Q: How does an antibody grip a site that mixes charged side chains, nonpolar patches and exposed backbone? The target is a DUF3455 domain-containing protein from Burkholderiales.

Target: MRSRFPKRPMLPAAAACVALAFCASSARADDSAGLAPPQPATPVLSTTAAGIQVYTCDYGAGHKLAWVFQHPEAMLFDAGGTLVVRHGTGPSWEAPDGSRITGKKLAEAPSARPGSIPQLLLAATPATTDAKATAGTLAGVRFVQRLDTAGGMPPEAACSTEHAIGRFPYFARYVFLK

Starting antibody Fv: VH: QVQLQESGPGLVKPSETLSLTCTVSGFSVSRYNLHWVRQAPGKGLEWLGVIFTSGSTDYNTPFTSRLTISVDTSKNQFSLKLSSVTAADTAVYYCARAYGNVIDHWGQGTLVTVSS VL: EIVLTQSPDFQSVTPKEKVTITCRASQSILTGLHWYQQKPDQSPKLLIKHASTLVSGIPSRFSGSGSGTDFTLTINSLEAEDAATYYCQQSEELPRTFGQGTKLEIK

Predicted starting complex, target first:
């Protein structure tokens, strides 16, 4: 029975070739003109994130209720599936060894996925000036890229309850550069 | 060869809208971050704003209520509109391209005079 | 926002001499500092990117150094064509900011 369906050897081989090409491409920093850092930088940590984008329903322009972005909450995993960074308000990134950085947006590019938050380049600074700022996993990180984003956008329909909290799931790849 | 060229009226009346277009060649406006910078006569360079490849913009604080930067990918152009102008807006206006968030190419510049 | 302060504002210089222009940032910008040359009645031209990287086509007499808050543009063996105004510009934070400029004239 198994020998009558030889498609499996071909599918695994073709998938492996495609997977290797995509894996190599997806593990790298983005060097496009829109997202490349403003100075030479080397990727030192690549992660896959799963989390939420947190919004509140508040009056915006024109005195209309709208979802207003507040902060992310995400867990970032290395290629082996180990949690290596927590991502939260600031925006901030913190490793288990206590090293911590914050970011400011420098650029953004569209997501390849419709209805998704944009890809970003952020400048990074240490969150503290103590010994943790010079040691640990995130020490010396100068830039963060948020890439391959999926989800994280609020519904198109306007929110209707002032101060309501919206939590919208997202995935992304975060690359940390020195 | 990368080139940028500003065009638009050289004279604008007070309270009206200054409107400029930057026509580019040698690259696609959809692939680069695009800037406007101005220089009042005898003065230094003043950054006005950027439009990112996403179409999102970031404007220098004094201009957030008056400035609009937009892109027309079909014409390979981007533009600037500055509303409610006064004599203080008299300047040479430059369009510019950035790579790696570094401005690497500038247009020729065009003088816009705001006068009655 | 990040303020860039150049020194000097103006310098009258002799050909063949070494010229040094400084730029100080109000907070660390790592190496996110770029230098532009603007000759009279011309648009700015990028000379040095990332504090110290000489742009292709720029004469080797130009060099840049520094990181953090203190940066230097150096012109070794000044030439008459180098009479211009020089600006530093930071790309580490939005809004982008320029230094006030340093004008060089030839004696």
């Amino acid at each position: 029975m198994r020998s009558r369906f030889p498609k499996r050897p071909m599918l695994p081989a073709a998938a492996a070739c495609v997977a290797l090409a995509f894996c190599a491409s997806s593990a790298r920093a983005d060097d496009s003109a829109g997202l490349a850092p403003p100075q030479p930088a080397t990727p030192v940590l690549s992660t896959t994130a799963a989390g939420i984008q947190v919004y509140t329903c508040d009056y915006g322009a024109g005195h209309k209720l709208a979802w207003v972005f507040q902060h992310p909450e995400a867990m970032l995993f290395d290629a082996g599936g180990t949690l290596v960074v927590r991502h939260g308000t600031g925006p901030s990134w913190e490793a288990p060894d206590g090293s911590r950085i914050t970011g400011k947006k420098l650029a953004e590019a569209p997501s390849a996925r419709p209805g998704s938050i944009p890809q970003l380049l952020l400048a990074a600074t240490p969150a503290t000036t103590d010994a943790k700022a010079t040691a640990g996993t995130l020490a010396g990180v100068r830039f963060v890229q948020r890439l391959d984003t999926a989800g994280g956008m609020p519904p198109e329909a306007a929110c209707s309850t002032e101060h309501a909290i919206g939590r919208f799931p997202y995935f992304a790849r975060y690359v940390f550069l020195k | 060869q990368v080139q940028l060229q500003e065009s638009g009226p050289g004279l604008v009346k007070p309270s009206e809208t200054l409107s400029l277009t930057c026509t580019v060649s040698g690259f696609s406006v959809s692939r680069y971050n695009l800037h406007w910078v101005r220089q009042a006569p005898g003065k230094g360079l003043e950054w006005l704003g950027v439009i990112f490849t996403s179409g999102s913009t970031d404007y220098n604080t004094p201009f957030t209520s008056r400035l609009t930067i937009s892109v027309d990918t079909s014409k390979n152009q981007f533009s600037l509109k500055l509303s409610s102008v006064t004599a203080a807006d008299t300047a040479v206006y430059y369009c510019a391209r950035a790579y790696g968030n570094v401005i690497d190419h500038w247009g020729q510049g065009t003088l816009v005079t705001v006068s009655s | 926002e990040i303020v860039l302060t150049q020194s000097p504002d103006f310098q009258s210089v002799t050909p063949k001499e070494k010229v040094t222009i400084t730029c100080r940032a109000s907070q660390s910008i790592l190496t996110g500092l770029h230098w532009y040359q603007q000759k009279p009645d011309q648009s700015p031209k990028l000379l040095i990117k990332h504090a110290s990287t000489l742009v292709s086509g720029i004469p080797s007499r130009f060099s840049g150094s520094g990181s953090g808050t203190d940066f230097t543009l150096t012109i070794n063996s000044l030439e008459a064509e180098d009479a211009a105004t020089y600006y530093c510009q930071q790309s580490e934070e939005l809004p982008r900011t320029f230094g006030q400029g340093t004008k060089l004239e030839i004696k």

A: It has to cover nonpolar surface while finding partners for the polar groups it buries. The site includes a target strand, K104 to A109, and a target loop around P38. Antibody numbering is sequential along each chain. All structures and binding changes here are computed, not measured.

Q: What comes of heavy-chain R31D, T53S and N101I together?

A: The variant ranks far better and becomes the working design. In CDR-H3, I101 lies against target P38, which asparagine only grazed. S53 in CDR-H2 hydrogen-bonds to target E108, while position 31 stays peripheral. The pose also shifts, moving heavy-chain N33's hydrogen bond from the backbone of target G34 to that of E108. No single mutation can take the credit.

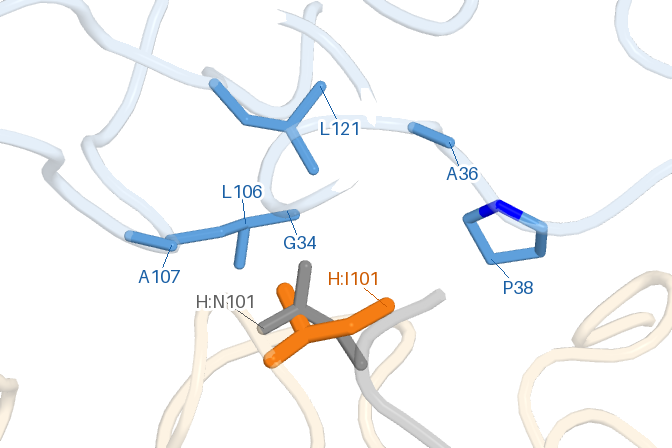
Heavy-chain N101I, with the old side chain gray, the new one orange, and target residues including P38 and L106 blue. Each close-up shows one of several predicted models, with close polar atoms joined by dashes; a bond that most other predictions lack is treated as absent in the text.

Q: What about heavy-chain F52K?

A: Computed binding drops sharply. This CDR-H2 ring rests along target K105 to E108, and with lysine no reliable pose emerges. A flexible, charged chain probably cannot replace that flat face.

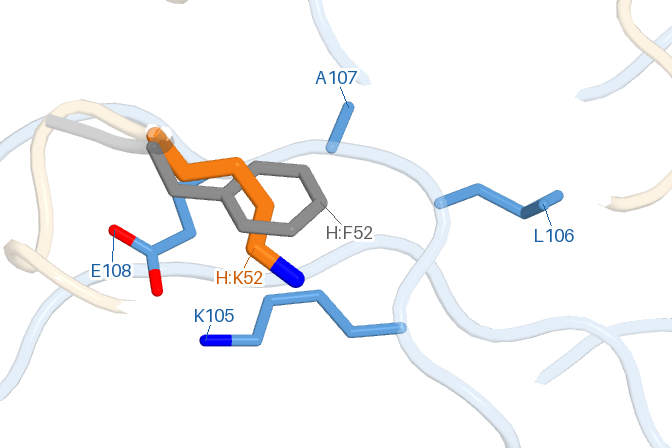
Heavy-chain F52K, overlaid on the earlier pose beside target K105 to E108.

Q: And heavy-chain Y99R, G100D and I101R?

A: The calculation strongly disfavors them. In the working design, Y99 meets target G34 and I101 meets P38, while G100 makes little contact. The variant cannot be placed with confidence, perhaps because three new charges in CDR-H3 suit this uncharged patch poorly.

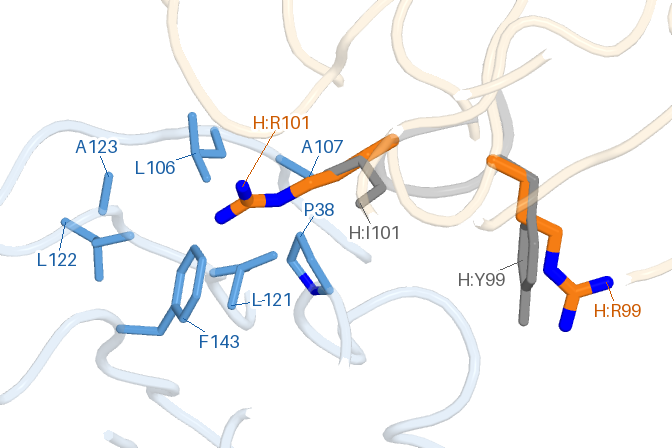
Heavy-chain I101R and Y99R on the earlier pose, with target P38, L106 and L121.

Q: How does heavy-chain N33S fare?

A: It ranks far worse. Serine in this CDR-H1 position still touches target E108 but loses the hydrogen bond to its backbone, probably for lack of reach. A new bond from heavy-chain S54 to target K105 does not compensate.

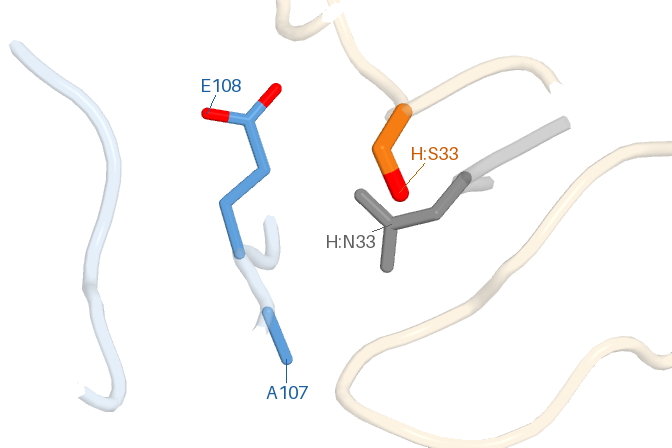
Heavy-chain N33S beside target A107 and E108.

Q: Suppose heavy-chain N33V comes with light-chain T31N and E93F?

A: Computed binding falls steeply. The antibody sits differently, with V33 against target D97 instead of bonded to E108. Light-chain T31's hydrogen bonds to target Q39 disappear, and neither new light-chain residue holds a steady contact.

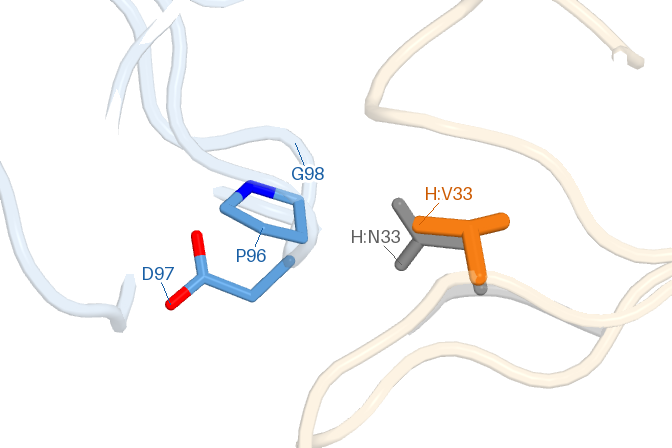
Heavy-chain N33V near target D97, with the old binder overlaid on the new pose.

Q: What does heavy-chain S54Y do?

A: It is heavily disfavored. The CDR-H2 serine hydrogen-bonds to target E108 through both backbone and side chain. Tyrosine leaves the pose uncertain, and its ring may be too large for that close approach.

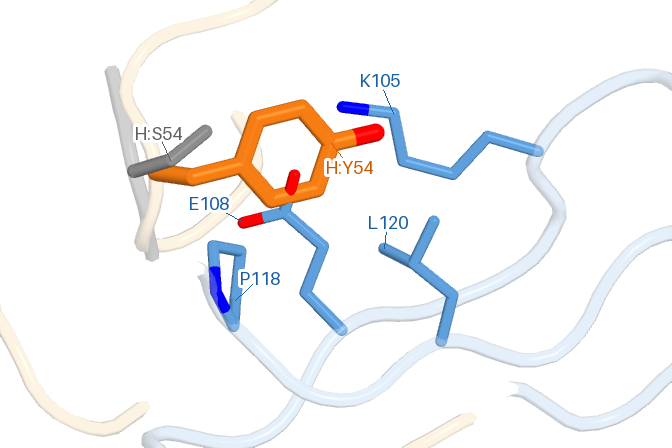
Heavy-chain S54Y on the earlier pose, with target K105, E108 and P118.

Q: And light-chain L30E?

A: That ranks much worse. The CDR-L1 leucine nestles among target P38, Q39, P40, R142 and F143. Glutamate yields no dependable pose, suggesting that burying a charge here costs more than the nearby arginine can repay.

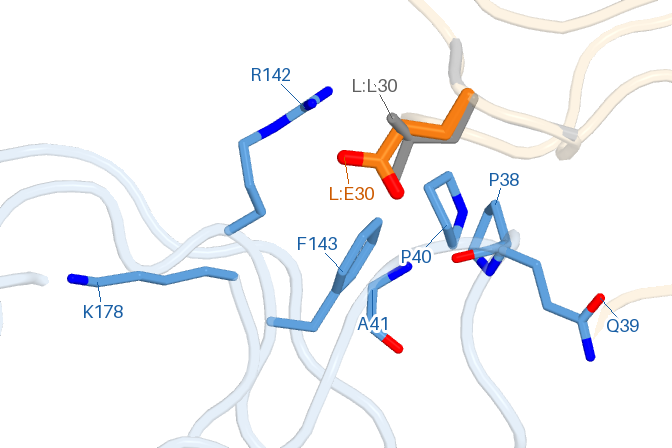
Light-chain L30E on the earlier pose, with target P38, R142 and F143.

Q: What happens with heavy-chain I101Y plus light-chain T31I and R96L?

A: Computed binding goes far down, and the pose is unresolved. The mutations replace the isoleucine on target P38, the threonine bonded to Q39, and a CDR-L3 arginine bonded to the backbone of target L106. Added bulk or lost hydrogen bonds could be responsible.

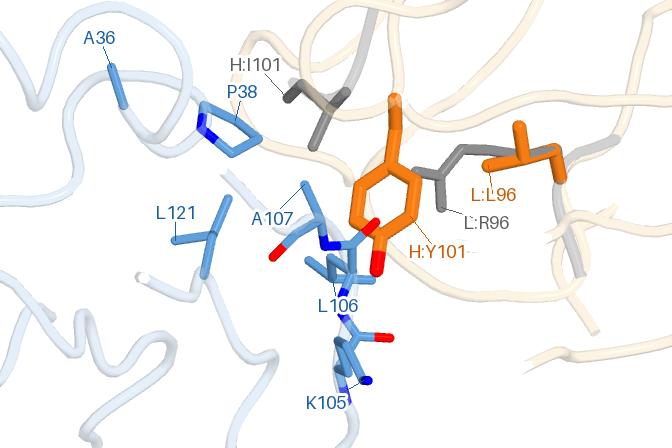
Heavy-chain I101Y and light-chain R96L on the earlier pose, with target P38 and L106.

Q: How about heavy-chain N33L with light-chain L30E and E92Y?

A: The set is strongly disfavored, with no trustworthy pose. Leucine cannot make N33's hydrogen bond, and tyrosine cannot keep E92's salt bridge to target R142. Since L30E is very costly alone, this round says little about the other two.

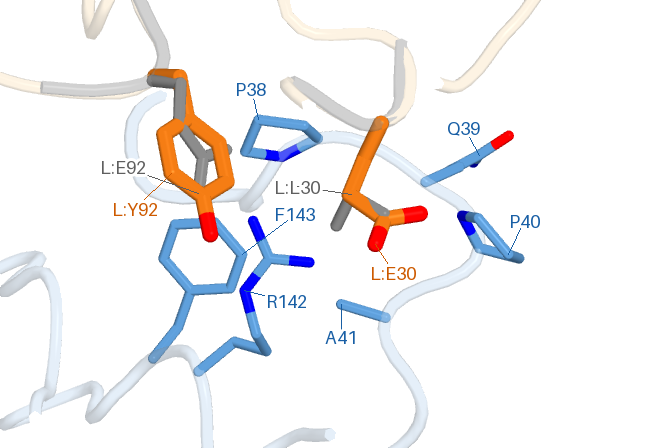
Light-chain L30E and E92Y on the earlier pose, with target P38, R142 and F143.

Q: What does heavy-chain S53T give?

A: It ranks better and joins the working design. Threonine keeps the hydrogen bonds to target E108 and adds packing against E108 and P110, plausibly through its extra methyl group. This restores the starting residue, so the first round's gain probably comes from heavy-chain R31D, N101I or both.

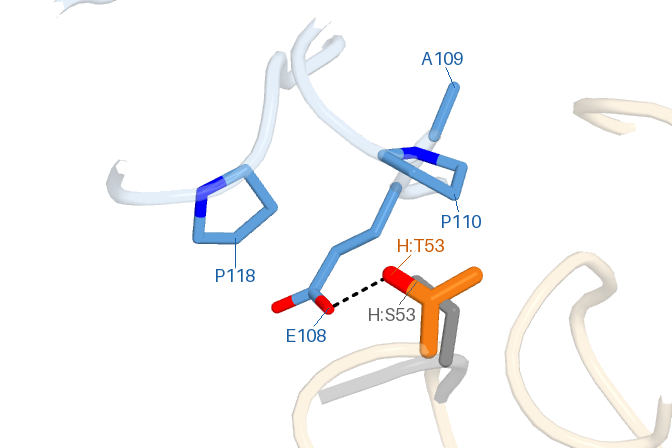
Heavy-chain S53T beside target E108 and P110.

Q: And heavy-chain F52I, D58R and G100Q?

A: They rank far worse, and no clear pose forms. The ring along the target strand is gone, and D58's salt bridge from CDR-H2 to target K104 gives way to a possible repulsion. Glutamine also adds bulk where glycine had none. These effects cannot be separated.

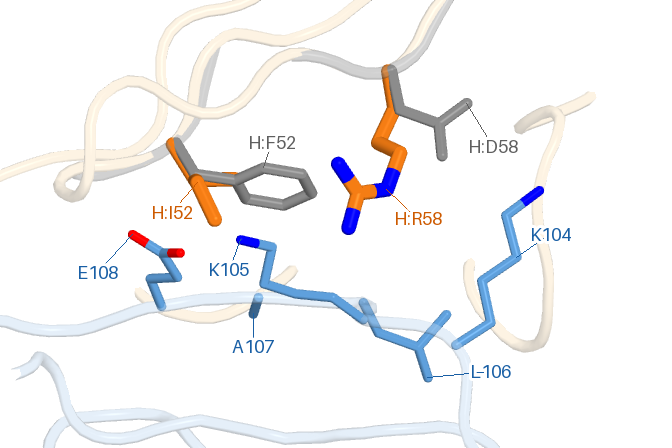
Heavy-chain F52I and D58R on the earlier pose, along target K104 to E108.

Q: What of heavy-chain I101V with light-chain L30D and T31N?

A: Computed binding declines greatly, leaving the placement in doubt. Valine shortens a side chain touching target P38 and L106, and asparagine alters the partner of target Q39. Aspartate probably shares glutamate's difficulty at light-chain position 30.

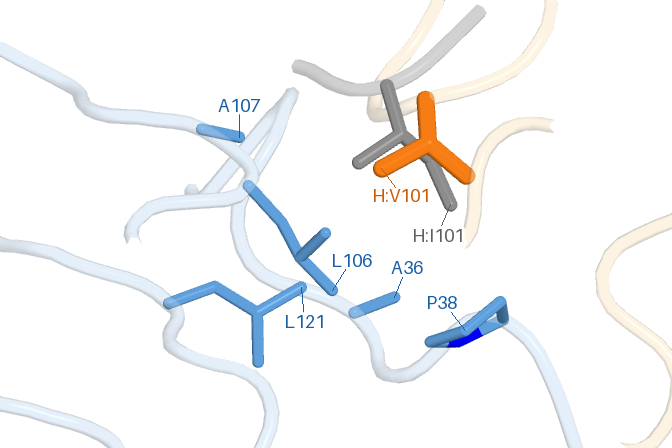
Heavy-chain I101V near target P38, L106 and L121.

Q: How does light-chain S28W do?

A: It ranks much worse. Both residues merely brush target R142 from CDR-L1, so local contacts do not explain it. The cost may be indirect: heavy-chain D58 loses its salt bridge, light-chain L30 leaves target P38, and light-chain T31 loses its backbone pairing with target Q39, although other contacts form.

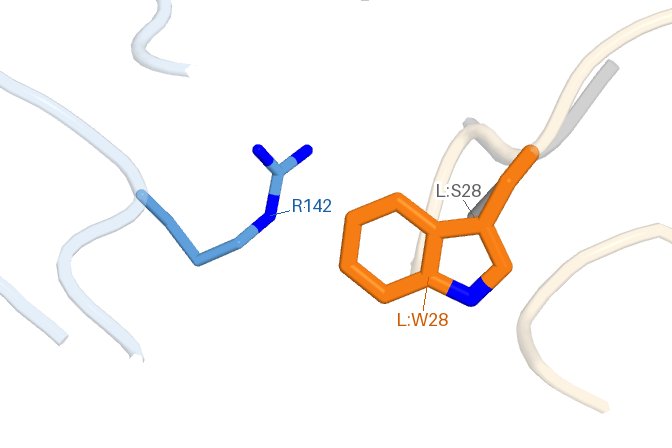
Light-chain S28W near target R142, with the old binder overlaid on the new pose.

Q: And heavy-chain N33W with light-chain T31Q and E93L?

A: The calculation disfavors them by a wide margin and settles on no pose. E93 hardly contacts the target, so the likelier cause is putting larger residues where N33 and T31 bond to target backbone.

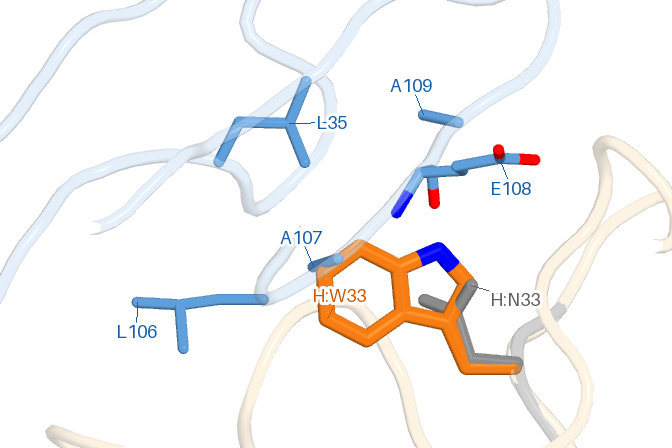
Heavy-chain N33W on the earlier pose, with target L106 to A109.

Q: What about light-chain I29L?

A: The ranking is essentially unchanged, and the working design keeps isoleucine. This CDR-L1 residue only skims target P38, and leucine makes no lasting contact. Neighboring contacts rearrange a little, but the similar side chain seems tolerated.

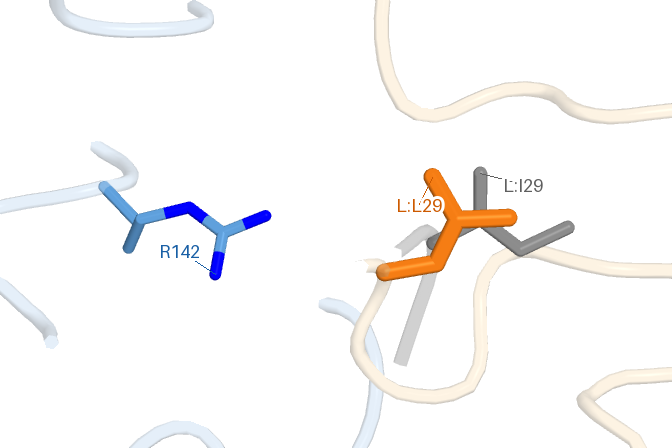
Light-chain I29L, shown with target R142.

Q: How do heavy-chain S54T and I101V fare with light-chain T31R?

A: They rank far worse, without a credible pose. The original residues touch target E108 and P118, P38 and L106, and Q39, respectively. Arginine is the most drastic change, but any of the three could contribute.

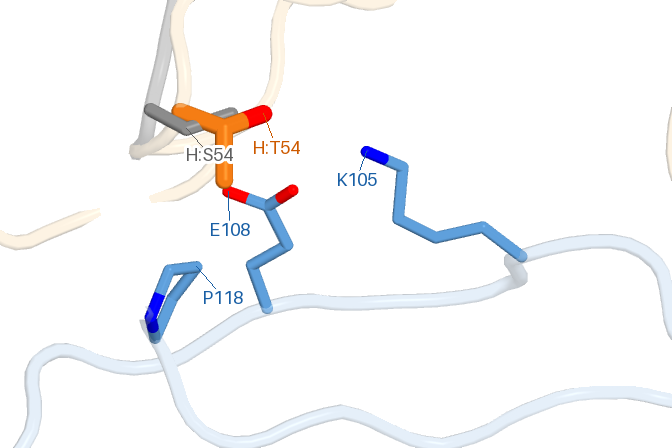
Heavy-chain S54T on the earlier pose, with target K105, E108 and P118.

Q: And light-chain E92Y alone?

A: Computed binding goes up, and the mutation is kept. This CDR-L3 position trades its salt bridge with target R142 for packing against P38, while still touching F143. A ring on that nonpolar patch seems worth more than the charge pair, a benefit hidden when it came with heavy-chain N33L and light-chain L30E.

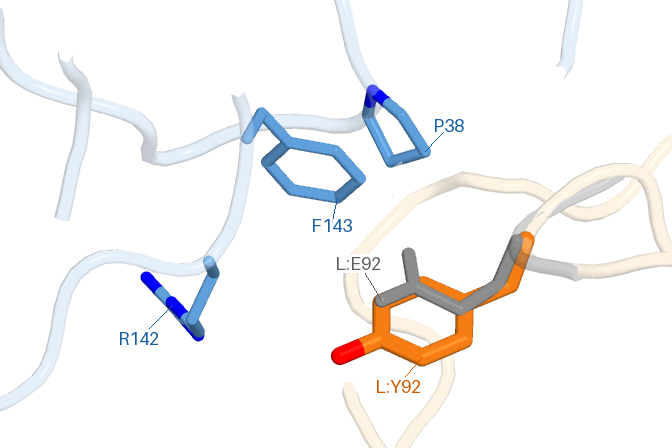
Light-chain E92Y beside target P38, R142 and F143.

Q: Which design ranks best overall?

A: The one carrying heavy-chain R31D and N101I with light-chain E92Y. It ranks far better than the start, and its interface is confidently predicted.

Its sequence: VH: QVQLQESGPGLVKPSETLSLTCTVSGFSVSDYNLHWVRQAPGKGLEWLGVIFTSGSTDYNTPFTSRLTISVDTSKNQFSLKLSSVTAADTAVYYCARAYGIVIDHWGQGTLVTVSS VL: EIVLTQSPDFQSVTPKEKVTITCRASQSILTGLHWYQQKPDQSPKLLIKHASTLVSGIPSRFSGSGSGTDFTLTINSLEAEDAATYYCQQSYELPRTFGQGTKLEIK

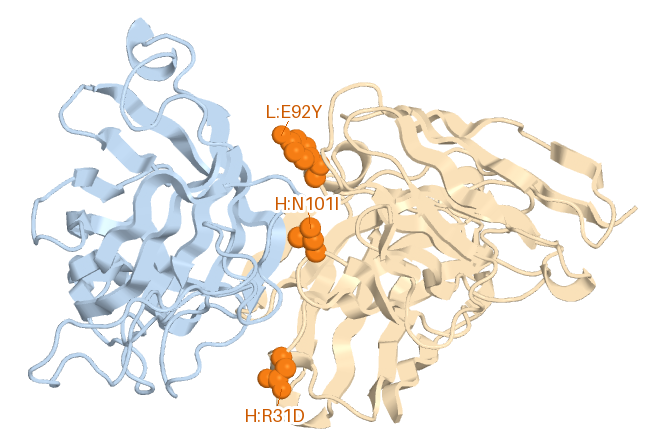
The final complex, with the target pale blue, the binder pale orange and side chains that differ from the start as orange spheres.

Q: So what does this target want from a binder?

A: Along the target strand, the predictions favor an aromatic ring at heavy-chain 52, an acid at 58 facing target K104, and compact hydrogen-bonding residues around target E108: heavy-chain N33, T53 and S54. Around target P38, they favor nonpolar packing from heavy-chain I101 and light-chain L30 and Y92, with light-chain T31 bonded to the backbone of target Q39.

They disfavor charge at heavy-chain 52 or light-chain 30, a shorter side chain at heavy-chain 33, and large rings at heavy-chain 54 or light-chain 28. The preferences at heavy-chain 58 and 101 and light-chain 31 are less certain, because those positions change only alongside others.